Minibinder design against a Deinococcus VapC family toxin

The starting design is a 77-residue minibinder with three helices. Its third helix lies along the target and makes most of the contacts, while the first two touch a neighboring helical patch. The target is a VapC family toxin from a type II toxin-antitoxin system of Deinococcus.

Target sequence: MTTLAYLDTNALVKLYLPEAGGEEVVKLLDVVDGVVTSTLSYPESRSVFARALDRGLLGEEKYTEVLLAFEQDWPLAVRIEMTETIYRRAGDLMKPHPRLRTMDAVHLASALEAHRKYKLRFLTFDKVLREAAVALLGKKTVE

Starting design: MSEEEEEEEDKEKMVELAEKIAELLEEGKIEEAKKLASEFLSLVEKHKGNEELLIGFMKYFLRGLVRRVKIIQAERQ

Modelled complex:
Amino acid sequence: MTTLAYLDTNALVKLYLPEAGGEEVVKLLDVVDGVVTSTLSYPESRSVFARALDRGLLGEEKYTEVLLAFEQDWPLAVRIEMTETIYRRAGDLMKPHPRLRTMDAVHLASALEAHRKYKLRFLTFDKVLREAAVALLGKKTVE
Amino acid sequence: MSEEEEEEEDKEKMVELAEKIAELLEEGKIEEAKKLASEFLSLVEKHKGNEELLIGFMKYFLRGLVRRVKIIQAERQ
């Protein structure tokens, strides 16, 4: 029985950046078997890292270190592809959850797909996404 | 060597590489870390269809992730 932490991009990047909330991610990683996320978290994370460099949060050397760590970690996560099933499911979530942003709906659709195979612990720091996740995955599945 | 024995040997090597890469990065030896990172990623690619192996390896790796996050958070000040 494999239990995976589903991390949206904001939670995922806390593994690499000095941001608030990293302690909560650490607590979750101590009780799961691995990580699952959407393949779209890759370009989203790369965008976050690039902006951190541009804004001076990271210097060039630290930016390189972050990218190396991220590239090492990325293939070890279970990655949910943006298939037709996933993006249609994300679209179907918009009417009942009209405040979801597009990428939040993709994360939730991806988590629903992963939950068909794995026991999940879903972690997001976005209130709107968390509320939708509770409605669809159940309160016990959501951090 | 059986597939299971090769898997376990590769998993052990992956753990060793990850630890060495982390050490090199802490020492500022970026180019040396890149060389080992390439070798590490080759092993991941070799086993990319073996979901059980990679998830199992992630359990070993989670301790390293936790340590890294704690270091990062301590530097946040």

All structures and outcomes here come from computation, and no affinity has been measured. Each trial is built on the best design so far, called the current lead, and compared with it. Mutations are always in the binder.

1. Val66Ile leaves predicted binding about the same. In the third helix, valine touches the target's Val26, and the longer isoleucine also reaches Leu29 and Asp30. The wider contact brings no clear benefit, and the starting design remains the current lead.

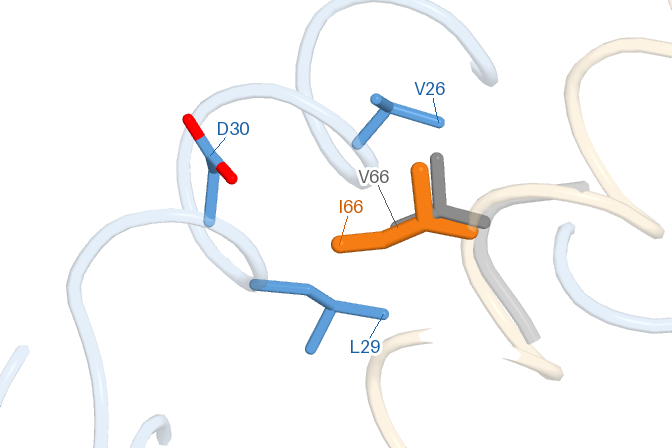
Val66Ile beside the target's Val26, Leu29 and Asp30, with the old side chain gray, the new one orange and target residues blue. Throughout, dashed lines are the polar contacts of just the one model drawn; a bond that most other predictions lack is treated as absent in the text.

2. Phe40Leu makes little difference to the modelled interface. The ring on the second helix rests against the target's Gln72 and Leu76, whereas leucine only grazes Gln72. The aromatic contact therefore seems dispensable, but the mutation is not kept.

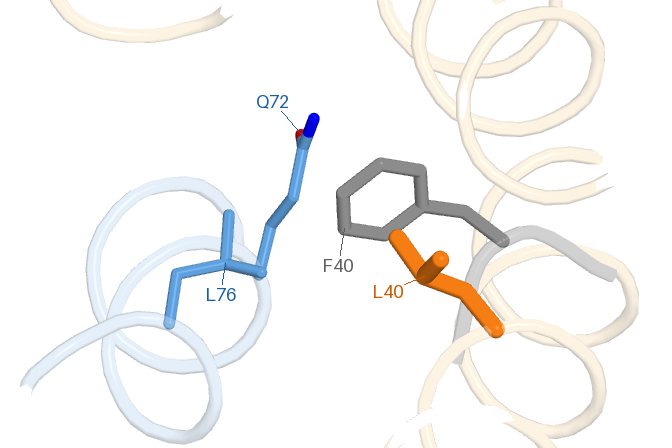
Phe40Leu with the target's Gln72 and Leu76.

3. Met58Gln + Leu65Ile is predicted to bind far better. Both sit in the third helix. Glutamine keeps methionine's contacts with the target's Val35 and Leu76, adds Gly34, and hydrogen-bonds to the Val35 backbone. Leu65 only brushes the target's Leu29 and Asp73, while isoleucine settles against Leu15 and Asp73. An amide that satisfies a strand's backbone and a snugger hydrophobic fit could each help, and their shares cannot be separated. This becomes the current lead.

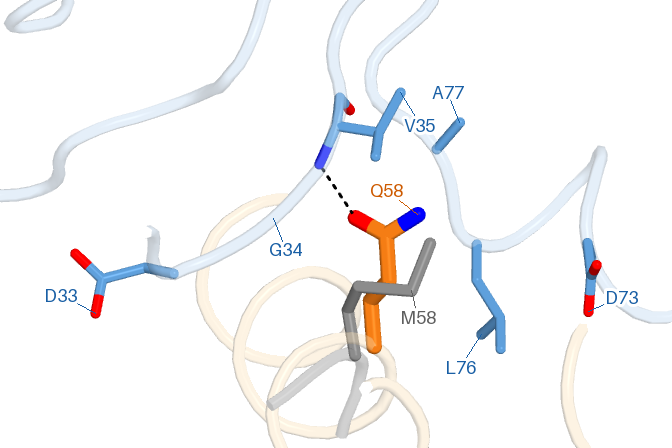
Met58Gln near the target's Gly34, Val35 and Leu76.

4. With Val44Met, the modelled interface deteriorates sharply. Both side chains reach from the second helix to the target's Pro75 and Leu76, so the contacts do not explain the loss. The longer, more flexible methionine may fit this space less well. It is dropped.

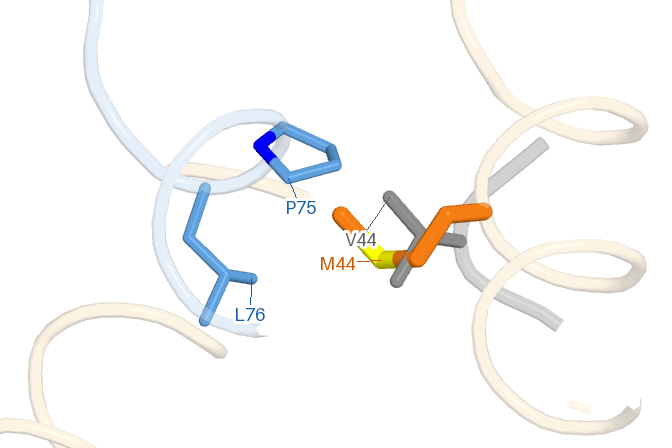
Val44Met against the target's Pro75 and Leu76.

5. Val69Trp gives a poorer predicted binder. Tryptophan keeps this third-helix position's contacts with the target's Leu15, Gly22 and Val26, adding Glu23 and a hydrogen bond to the Lys14 backbone. However, the binder's Arg68 and Gln73 lose their hydrogen bonds to the target backbone, suggesting that the bulky ring displaces its neighbors. Valine stays.

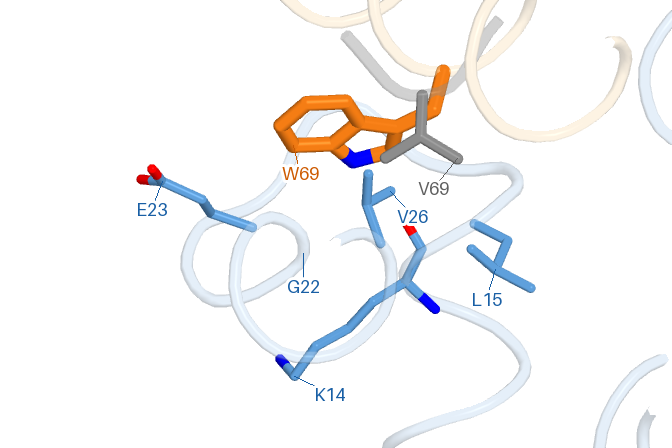
Val69Trp among the target's Lys14, Leu15, Gly22, Glu23 and Val26.

6. Leu25Ala + Arg68Ala is strongly disfavored by the calculation. Leu25, in the first helix, lies against the target's Glu65 and Leu68. Arg68, in the third, forms a salt bridge with the target's Asp73, hydrogen-bonds to the Leu15 backbone and leans on Tyr16. With both shortened, the binder cannot be placed reliably. The pair does not show which loss matters more, and neither mutation is kept.

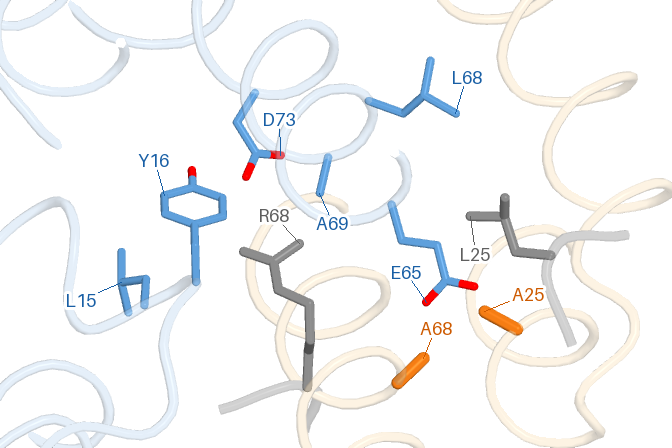
Leu25Ala + Arg68Ala, with the target's Leu15, Tyr16, Glu65, Leu68 and Asp73.

7. Phe40Pro is predicted to bind much worse. Phenylalanine touches the target's Gln72 in the current lead, while proline makes no consistent contact. Since leucine was tolerated with hardly any contact, the likelier cause is that proline, lacking a backbone NH, disturbs the second helix. Phe40 remains.

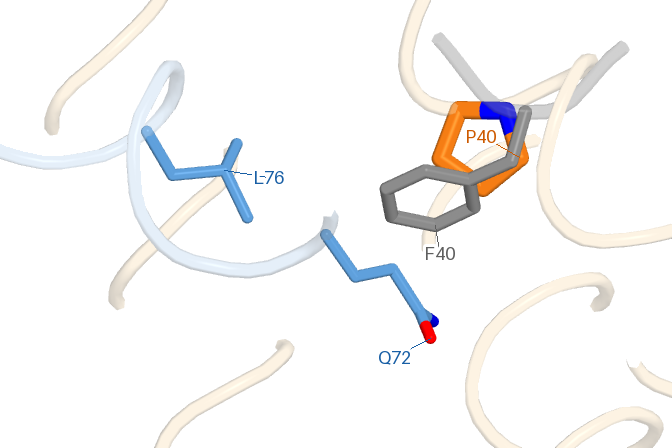
Phe40Pro near the target's Gln72 and Leu76.

8. Arg68Met is computed to be highly unfavorable, and again no dependable binding pose emerges. Methionine offers a long nonpolar chain but cannot replace the salt bridge to the target's Asp73 or the hydrogen bond to the Leu15 backbone. Arginine's charged head thus appears to anchor the binder, and its loss may be enough to account for trial 6. Arginine is retained.

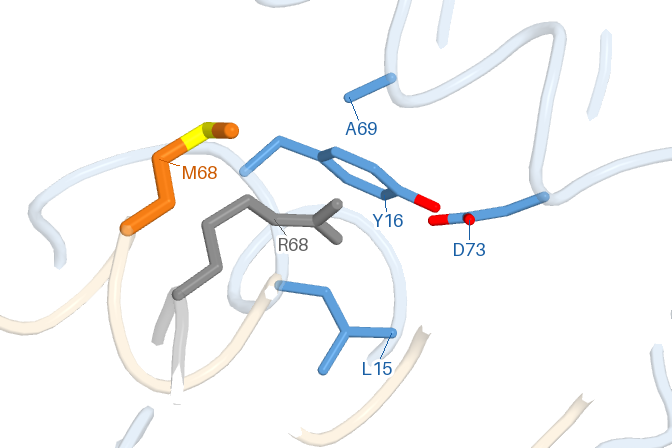
Arg68Met laid onto the earlier design's pose, beside the target's Leu15, Tyr16, Ala69 and Asp73.

9. With Phe61His + Val66Ile, the modelled interface improves. Histidine, in the third helix, preserves phenylalanine's contact with the target's Leu76 and adds a hydrogen bond to Asp73, so a polar ring plausibly suits this boundary between nonpolar and acidic surface. Ile66 again extends from the target's Val26 to Leu29 and Asp30. Its neutral result in trial 1 points toward histidine, but that was a different background and histidine is not tested alone. Both enter the current lead.

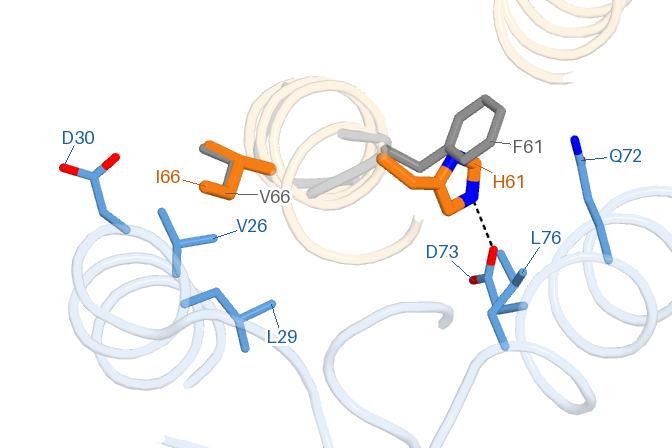
Phe61His + Val66Ile, with the target's Val26, Leu29, Asp30, Asp73 and Leu76.

10. Leu41Tyr yields a much poorer predicted binder. Leucine, on the second helix, sits against the target's Pro75, whereas tyrosine finds no stable contact with the target. The larger, rigid ring may be unable to occupy the same space. The current lead is unchanged.

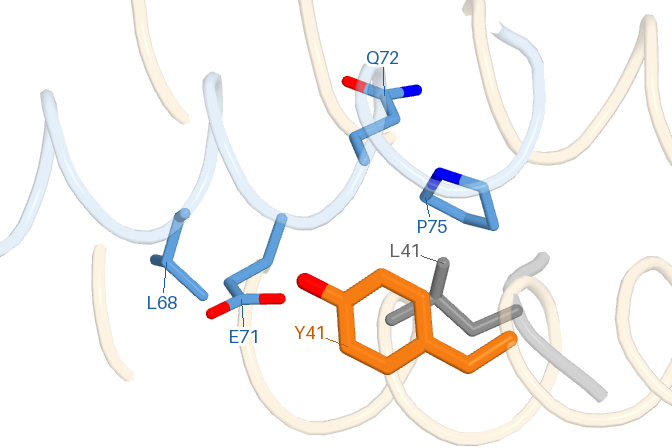
Leu41Tyr near the target's Leu68, Glu71, Gln72 and Pro75.

11. Phe57Trp is favored by the calculation. Both rings contact only the target's Leu76 from the third helix. The broader indole may cover that leucine more fully, though the contacts alone do not account for the gain. Trp57 joins the current lead.

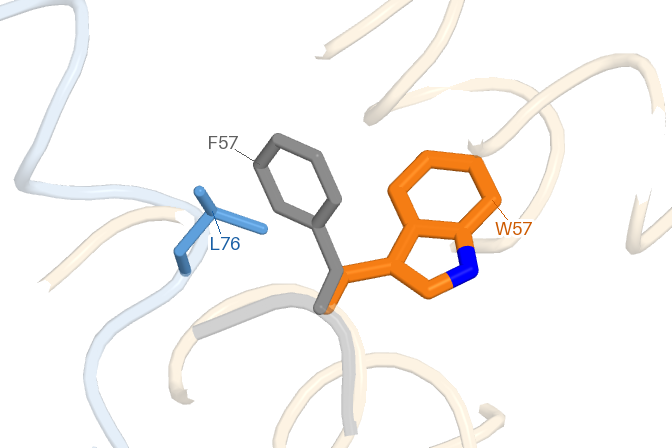
Phe57Trp against the target's Leu76.

12. Ile55Leu + Val69Tyr is predicted to bind worse. At position 55, early in the third helix, leucine keeps the target's Thr2 and Tyr118 but loses Val78. Tyr69 retains valine's contacts and also reaches the target's Glu23, hydrogen-bonding to its backbone. As with Trp69, the binder's Arg68 loses its bond to the target's Leu15. Crowding by a ring would fit both trials, although Leu55 may contribute here. Neither is carried forward.

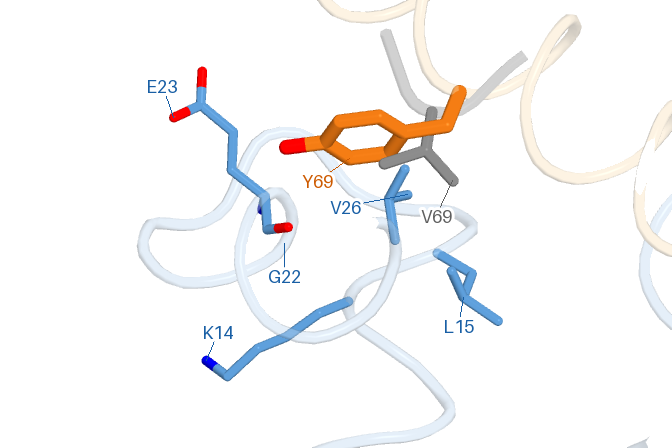
Val69Tyr among the target's Leu15, Gly22, Glu23 and Val26.

13. Under Gln58Tyr + Ile65Arg, the modelled interface deteriorates greatly. Tyrosine reaches the target's Asp73 and Ala77 but gives up glutamine's hydrogen bonds to the Val35 and Leu76 backbone. Arg65 still touches the target's Leu15 and forms a salt bridge with Asp73, while the binder's Arg68 loses its contacts with Leu15, Tyr16 and Ala69. The lost hydrogen bonds, competition between the arginines, or both could be responsible. The pair is discarded.

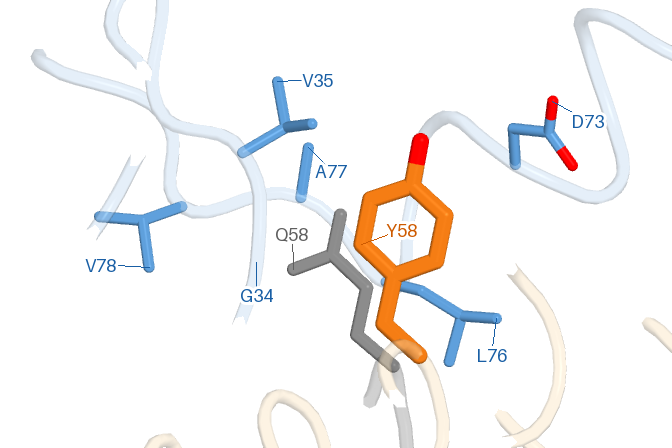
Gln58Tyr with the target's Val35, Asp73, Leu76 and Ala77.

14. Val44Ala is computed to be very unfavorable. Alanine still touches the target's Pro75 but no longer reaches Leu76. Taken with the methionine result, this suggests a site that needs valine's compact, branched shape. Val44 stays.

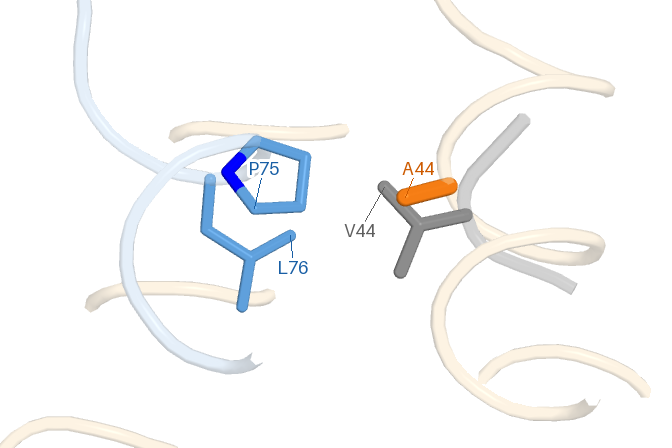
Val44Ala beside the target's Pro75 and Leu76.

15. Val44Asn + Arg76Trp is predicted to bind far worse. Asparagine puts a polar group beside the target's Pro75 and loses Leu76. Near the end of the third helix, tryptophan keeps arginine's contact with the target's Pro18 but loses Glu19, and removes a positive charge near that acid. The other substitutions at position 44 make asparagine a likely contributor, while tryptophan's own effect is unresolved. Neither is adopted.

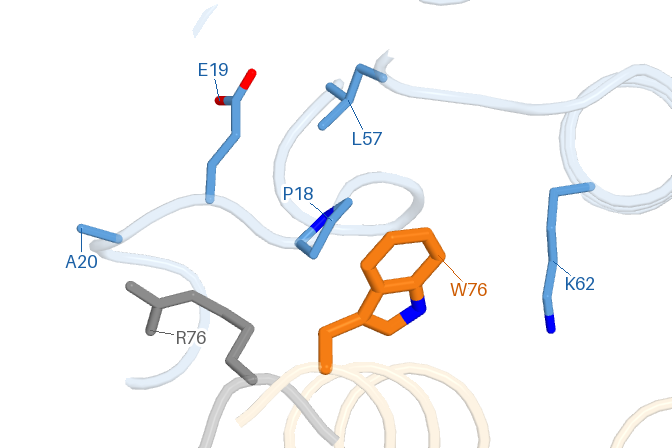
Arg76Trp near the target's Pro18, Glu19 and Ala20.

16. Leu25Met is neither favored nor disfavored by the calculation. In the current lead, leucine has only marginal contact with the target's Glu65 and Leu68, and methionine rests more fully on both. This first-helix contact seems peripheral, and Leu25 is kept.

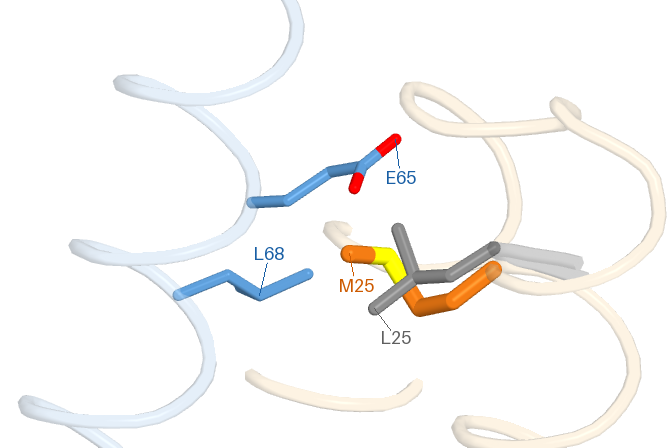
Leu25Met with the target's Glu65 and Leu68.

The best design overall is the one from trial 11, carrying Phe57Trp + Met58Gln + Phe61His + Leu65Ile + Val66Ile. It is predicted to bind far better than the starting design, with a confidently modelled interface.

Final design: MSEEEEEEEDKEKMVELAEKIAELLEEGKIEEAKKLASEFLSLVEKHKGNEELLIGWQKYHLRGIIRRVKIIQAERQ

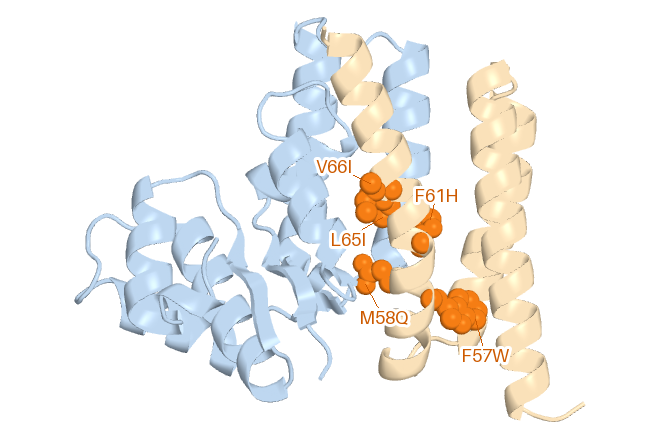
The final complex, with the target pale blue, the binder pale orange and side chains that differ from the start as orange spheres.

The predictions favor a binder that surrounds the target's Pro75 and Leu76 with well-fitted nonpolar side chains: leucine at 41, valine at 44 and tryptophan at 57. They also favor arginine at 68, linking the target's Asp73 to the Leu15 backbone. Two further pairs are favored as pairs: Gln58, bonding to the target backbone, with Ile65 against the target's Leu15; and His61, bonding to the target's Asp73, with Ile66 against its Val26. Position 69 does best with compact valine among the residues tried, while 25 tolerates methionine and 40 tolerates leucine.

The calculations argue against removing Arg68, replacing Val44, placing large rings at 41 or 69, introducing proline at 40, or combining Tyr58 with Arg65. On this surface, extra contacts are not enough to improve predicted binding, especially when they come at the expense of existing hydrogen bonds to the target backbone.